# Designing an antibody against RsfS

The target is the ribosomal silencing factor RsfS from Eubacteriaceae. Its site spans helices, strands and loops, mixing aromatic, aliphatic and charged residues.

Target sequence: MIIINPEEFVKKVEGWIEDKSGIDIQSINITELSSIANYFVIASGSSDRQVKAIADNIEHEAKLLEIFPKGIEGQREGRWILLDFYDVIIHIFHEEERGLYNLEELWKDGIVSR

Starting antibody variable domains: VH: QVQLQESGPGLVKPSETLSLTCTVSGFSSTLQIVHWVRQAPGKGLEWLGVIHYGAGTKYNTPFTSRLTISVDTSKNQFSLKLSSVTAADTAVYYCARNDLTVLLHWGQGTLVTVSS VL: EIVLTQSPDFQSVTPKEKVTITCRASQSVYSSLHWYQQKPDQSPKLLIKHASTLESGIPSRFSGSGSGTDFTLTINSLEAEDAATYYCQQTYNGLLTFGQGTKLEIK

All structures and binding effects here are predicted by computation, not measured in a laboratory. Numbering runs sequentially along each chain, and CDRs are the antibody's binding loops. The starting design cannot be placed reliably on RsfS, so what its residues touch is unknown.

## Light-chain Ser31Met and Tyr92Phe

Both substitutions remove a hydroxyl, in CDR-L1 and CDR-L3 respectively. Is this candidate expected to bind worse than the starting design?

Prediction: Yes, worse. No dependable binding arrangement emerges to explain why.

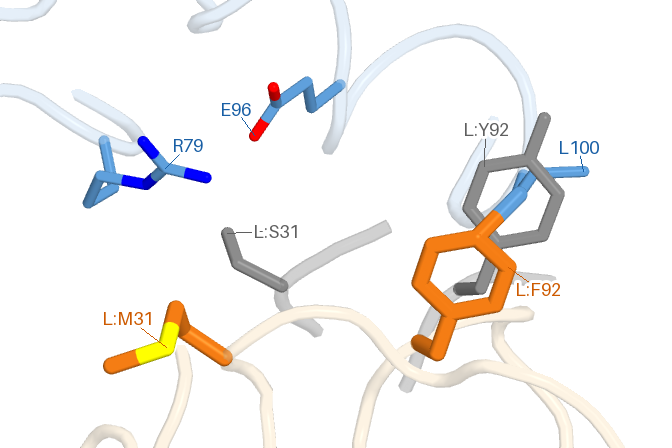
Light-chain Ser31Met and Tyr92Phe, old side chains gray and new orange, with target Arg79, Glu96 and Leu100 in blue. The close-ups each come from a single predicted structure, whose polar contacts are dashed; a bond that most other predictions lack is treated as absent in the text.

## Heavy-chain Leu31Arg and Gly56Tyr, light-chain Tyr92Phe

CDR-H1 gains a positive charge, CDR-H2 gains a ring and CDR-L3 loses a hydroxyl. Does this candidate show enhanced computed affinity over the starting design?

Prediction: No, diminished. Its placement is uncertain, and no single substitution can be blamed.

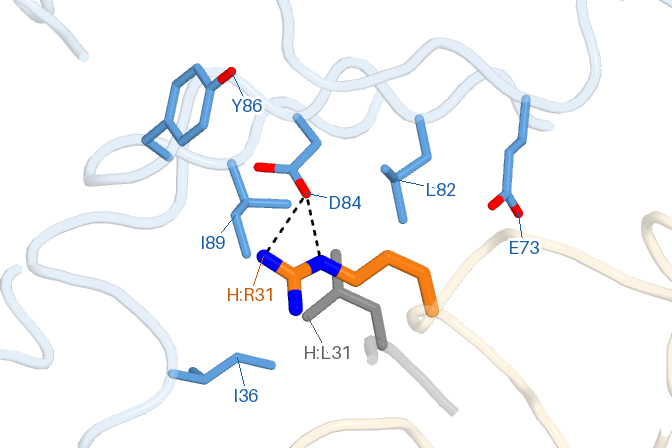
Heavy-chain Leu31Arg with target Glu73, Leu82 and Asp84.

## Light-chain Ser31Asp and His50Ala

An acid enters CDR-L1, while a CDR-L2 ring gives way to a methyl group. Is this predicted to strengthen or weaken binding?

Prediction: To weaken it. There are no trustworthy contacts to interpret, and the starting design stays.

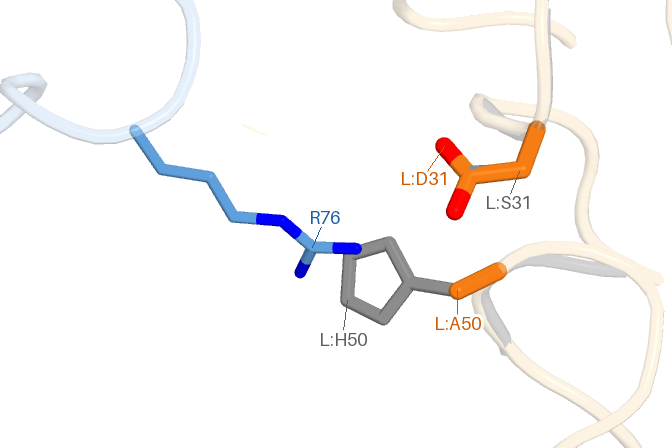
Light-chain Ser31Asp and His50Ala with target Arg76, the old antibody overlaid on the new pose.

## Heavy-chain His35Trp and Gly56Lys, light-chain Thr91Tyr

Large aromatics enter CDR-H1 and CDR-L3, and a long basic side chain enters CDR-H2. Do they improve modelled recognition of RsfS?

Prediction: No, recognition is about the same, so they are not kept. Heavy-chain Lys56 hydrogen-bonds to the backbone of target Leu106 and rests against Leu106 and Trp107. Light-chain Tyr91 meets target Tyr101, while heavy-chain Trp35 finds no consistent partner. Plausible contacts alone do not guarantee a gain.

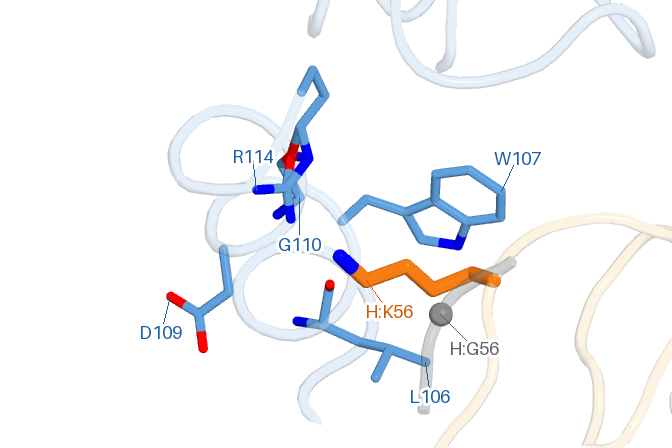
Heavy-chain Gly56Lys with target Leu106 and Trp107.

## Heavy-chain Tyr53His and Gly56Pro

CDR-H2 receives a smaller ring and trades flexible glycine for rigid proline. True or false: compared with the starting design, predicted binding changes very little.

Prediction: False; it deteriorates. Proline restricts a loop's shape, but with the complex unresolved, the cause stays open.

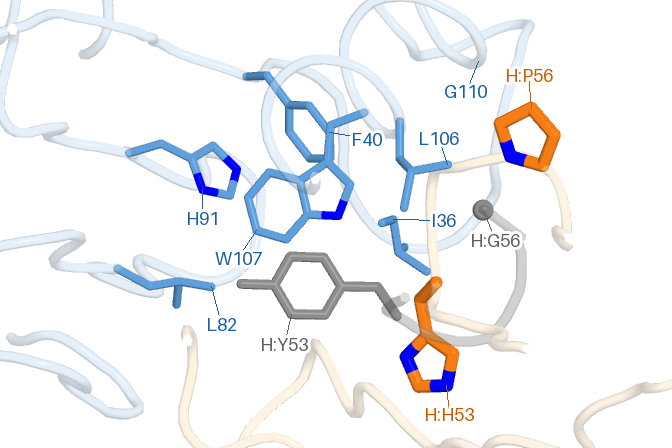
Heavy-chain Tyr53His and Gly56Pro with target Ile36, Phe40 and Trp107.

## Heavy-chain Ile33Tyr, light-chain Thr91Tyr

Tyrosines replace branched side chains in CDR-H1 and CDR-L3. Is this candidate expected to bind worse than the starting design?

Prediction: Yes, worse. The antibody has no well-defined position, so the earlier contact of light-chain Tyr91 cannot be assumed here.

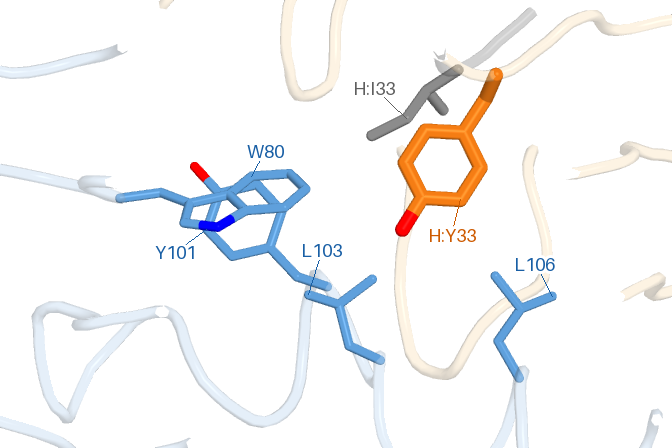
Heavy-chain Ile33Tyr with target Trp80 and Tyr101.

## Heavy-chain His35Ala and His52Trp

One histidine shrinks in CDR-H1, and another becomes a larger aromatic in CDR-H2. Is computed affinity enhanced over the starting design?

Prediction: No, diminished. Redistributing bulk this way yields no credible arrangement from which to read a reason.

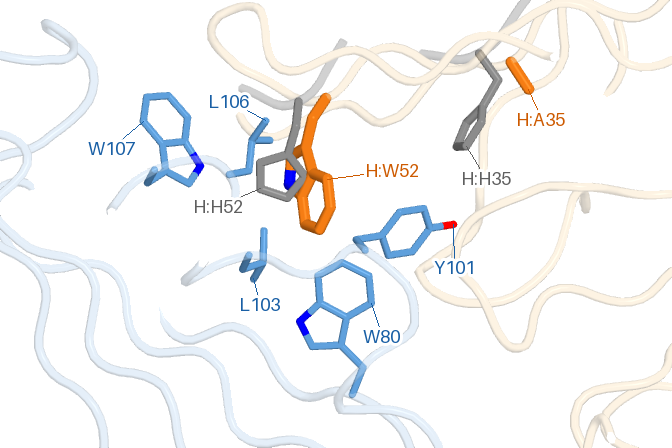
Heavy-chain His35Ala and His52Trp with target Trp80, Tyr101 and Leu106.

## Heavy-chain Ile33Trp and Leu100Trp, light-chain Asn93Ile

CDR-H1 and CDR-H3 each gain tryptophan, and CDR-L3 becomes more hydrophobic. Is binding predicted to strengthen or weaken?

Prediction: To weaken, leaving the starting design in place. The extra nonpolar surface does not settle where the antibody sits.

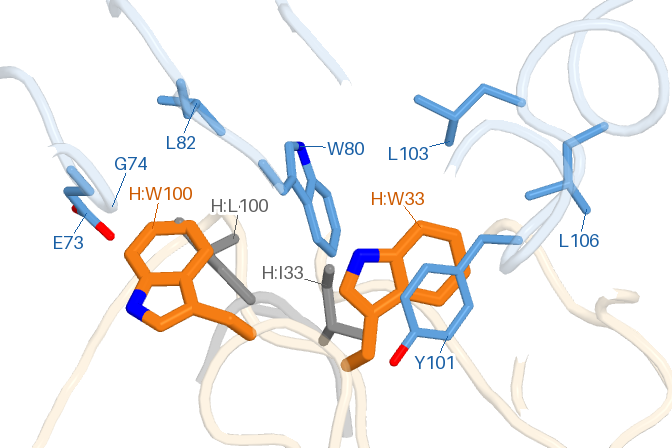
Heavy-chain Ile33Trp and Leu100Trp with target Glu73, Trp80 and Tyr101.

## Heavy-chain His52Phe, light-chain Lys49Tyr and His50Glu

CDR-H2 gains a nonpolar ring, the light-chain framework loses a positive charge and CDR-L2 gains a negative one. Does modelled recognition improve on the starting design?

Prediction: No, it worsens. A more negative light chain might suit this acid-rich site poorly, though no reliable contacts support that inference.

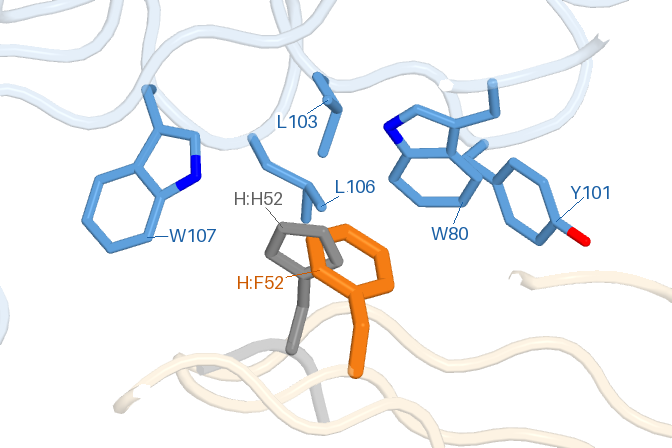
Heavy-chain His52Phe with target Tyr101, Leu106 and Trp107.

## Heavy-chain His35Phe and Thr101Val, light-chain Asn93Asp

CDR-H1 and CDR-H3 lose hydrogen-bonding groups, and a CDR-L3 amide becomes an acid. True or false: predicted binding differs very little from the starting design's.

Prediction: False; it deteriorates. The geometry is too uncertain to say which substitution matters.

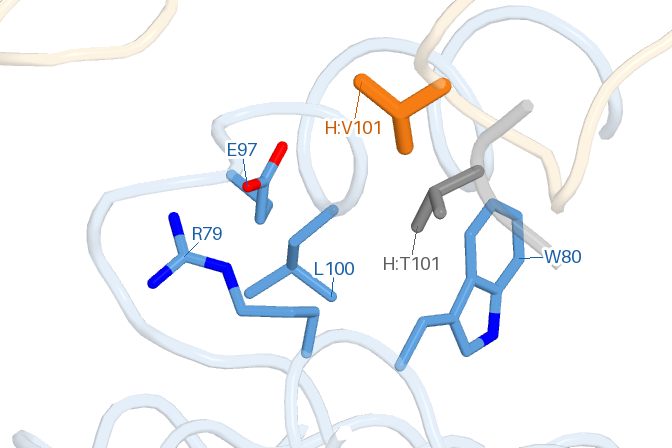
Heavy-chain Thr101Val with target Trp80, Glu97 and Leu100.

## Heavy-chain His52Leu and Asn98Asp

An aliphatic side chain replaces the CDR-H2 histidine, and a CDR-H3 amide becomes an acid. Is this candidate expected to bind worse than the starting design?

Prediction: No, far better, and it becomes the best design so far. The antibody now has a defined position, with both new residues against target Tyr101 and heavy-chain Asp98 hydrogen-bonding to it. The pair probably suits tyrosine's two features, a nonpolar ring and a hydroxyl. Leucine may fit better than the aromatics tried at heavy-chain position 52, but no candidate isolates its effect.

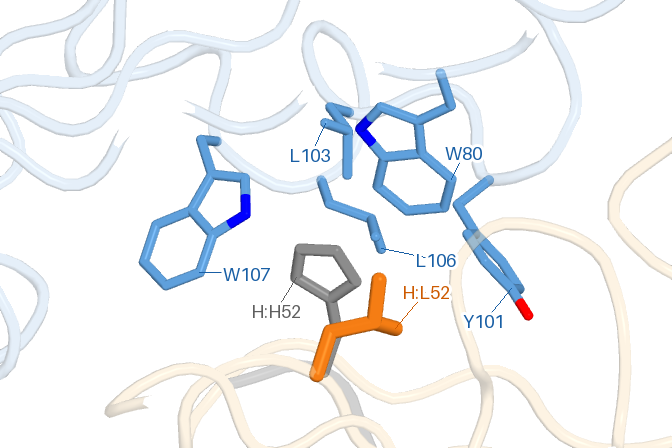
Heavy-chain His52Leu with target Trp80, Tyr101 and Leu106.

## Heavy-chain Leu100Ala, light-chain Ser32Thr

Heavy-chain Leu100 in CDR-H3 lies against target Glu73 and Trp80, while light-chain Ser32 in CDR-L1 hydrogen-bonds to target Glu97. Does shortening the first and branching the second enhance computed affinity over the best design so far?

Prediction: No, it is greatly diminished. Heavy-chain Ala100 only grazes target Trp80, and heavy-chain Thr101 also loses its packing there. Light-chain Thr32 lacks the hydrogen bond and merely brushes target Arg79 and Glu97. Uncovering the broad tryptophan ring is a likely cost, although either substitution could contribute.

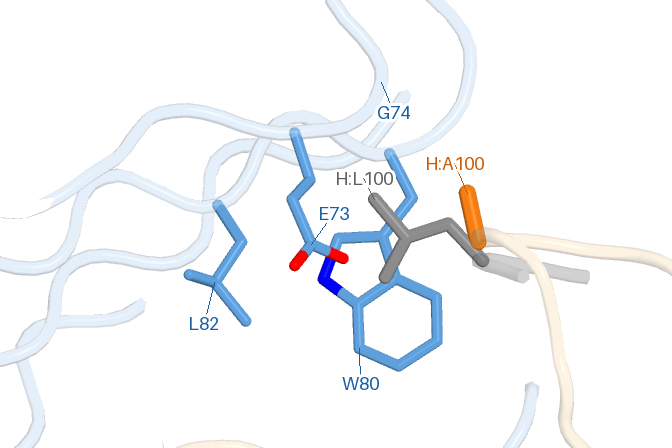
Heavy-chain Leu100Ala with target Glu73, Trp80 and Leu82.

## Heavy-chain Ile33Asp and Gly56Met

Heavy-chain Ile33 in CDR-H1 rests on target Trp80, and heavy-chain Gly56 in CDR-H2 scarcely reaches target Trp107. Are aspartate and methionine there predicted to strengthen or weaken binding?

Prediction: To weaken it sharply, so neither is kept. The antibody loses its defined position. A charge beside target Trp80 could be costly because burying it strips away water, but methionine's share is unknown.

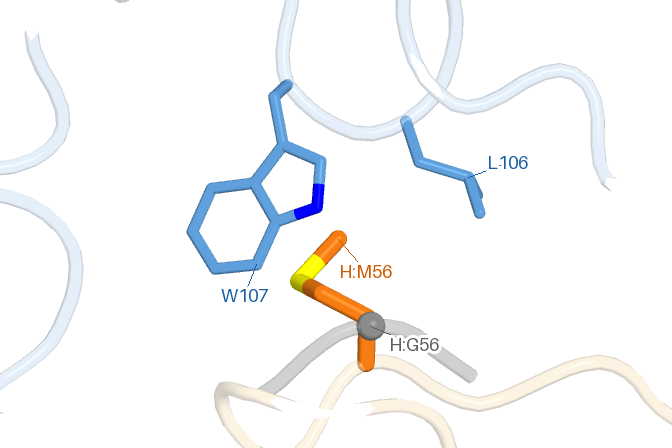
Heavy-chain Gly56Met with target Leu106 and Trp107.

## Heavy-chain Tyr53Lys and Ala55Ile

In CDR-H2, heavy-chain Tyr53 contacts target Ile36, Phe40 and His91, while heavy-chain Ala55 contacts target Trp107. Do these substitutions improve modelled recognition?

Prediction: Yes, recognition improves, and both are carried forward. Heavy-chain Lys53 only skims target Ile36, but heavy-chain Ile55 packs against both Phe40 and Trp107 of the target, plausibly filling that hydrophobic patch better than alanine.

Contacts also shift elsewhere. Heavy-chain Thr30 gains hydrogen bonding to target Glu73 and packing against Leu82. Meanwhile, target Glu73 loses its hydrogen bond with heavy-chain Ser29 and its salt bridge with heavy-chain Arg97. The gain may reflect this whole rearrangement.

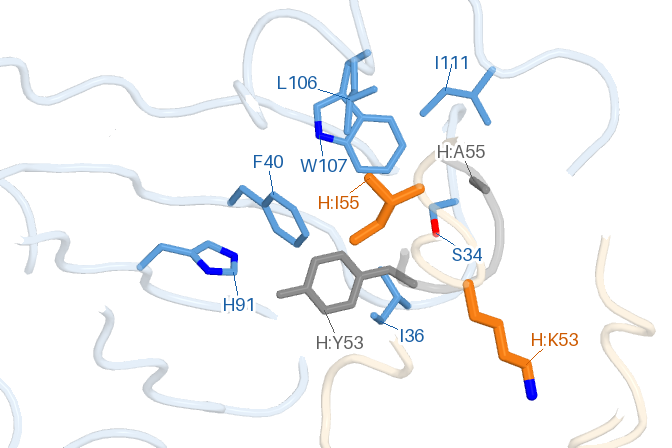
Heavy-chain Tyr53Lys and Ala55Ile with target Ile36, Phe40, His91 and Trp107.

## Light-chain Ser32Thr, Gly94Ala and Leu95Pro

Light-chain Ser32 hydrogen-bonds to target Glu97. In CDR-L3, Gly94 shares a backbone hydrogen bond with target Leu100, while light-chain Leu95 has no lasting target contact. True or false: these substitutions leave predicted binding close to that of the best design so far.

Prediction: False; it improves, and all three are kept. Both hydrogen bonds disappear: light-chain Thr32 now leans on target Glu96, and light-chain Ala94 just grazes target Leu100. Light-chain Pro95 makes no steady contact either.

However, light-chain Ser31 gains hydrogen bonds to target Arg79 and Glu96, and light-chain His50 bonds to target Glu97. A stiffer CDR-L3 may help seat these neighbouring loops. Ser32Thr also appears in a much poorer candidate, so its own effect is unresolved.

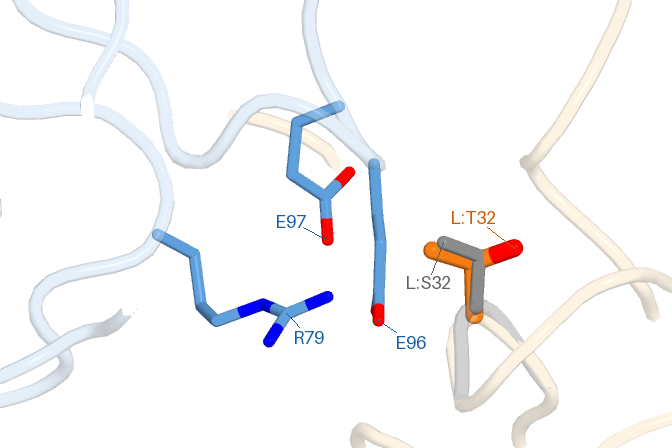
Light-chain Ser32Thr with target Arg79, Glu96 and Glu97.

## What does RsfS want from a binder?

The best design overall carries heavy-chain His52Leu, Tyr53Lys, Ala55Ile and Asn98Asp, with light-chain Ser32Thr, Gly94Ala and Leu95Pro. It is predicted to bind far better than the start, through a confidently modelled interface.

Final sequence: VH: QVQLQESGPGLVKPSETLSLTCTVSGFSSTLQIVHWVRQAPGKGLEWLGVILKGIGTKYNTPFTSRLTISVDTSKNQFSLKLSSVTAADTAVYYCARDDLTVLLHWGQGTLVTVSS VL: EIVLTQSPDFQSVTPKEKVTITCRASQSVYSTLHWYQQKPDQSPKLLIKHASTLESGIPSRFSGSGSGTDFTLTINSLEAEDAATYYCQQTYNAPLTFGQGTKLEIK

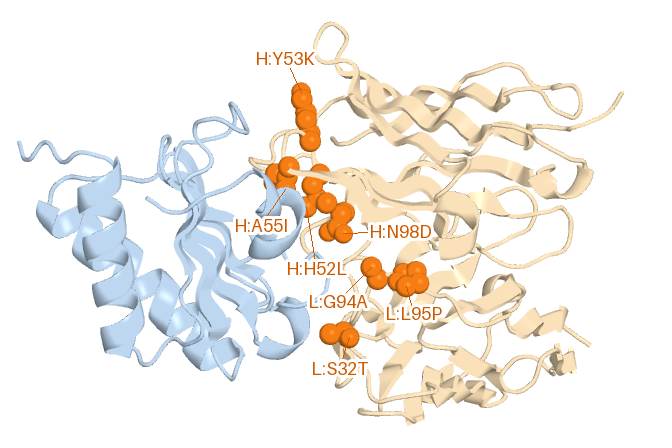
The final complex, with RsfS pale blue, the antibody pale orange and the substituted side chains as orange spheres.

The predictions favor aliphatic side chains against the target's aromatic rings: heavy-chain Leu52 on target Tyr101, heavy-chain Leu31, Ile33 and Leu100 on target Trp80, and heavy-chain Ile55 on target Phe40 and Trp107. They also favor hydrogen-bond partners for target Tyr101, here heavy-chain Asp98 and His35.

Around this core, they favor polar groups facing the target's charges. Heavy-chain Thr30 bonds to target Glu73 and Asp84, heavy-chain Thr101 and light-chain His50 to target Glu97, and light-chain Ser31 to target Arg79 and Glu96. Light-chain Lys49 forms a salt bridge with target Glu77.

Because every candidate combines substitutions, the warnings are tentative. The predictions disfavor shortening heavy-chain Leu100, placing an acid or a large ring at heavy-chain position 33, putting phenylalanine or tryptophan at heavy-chain position 52, and replacing the polar partners around the core.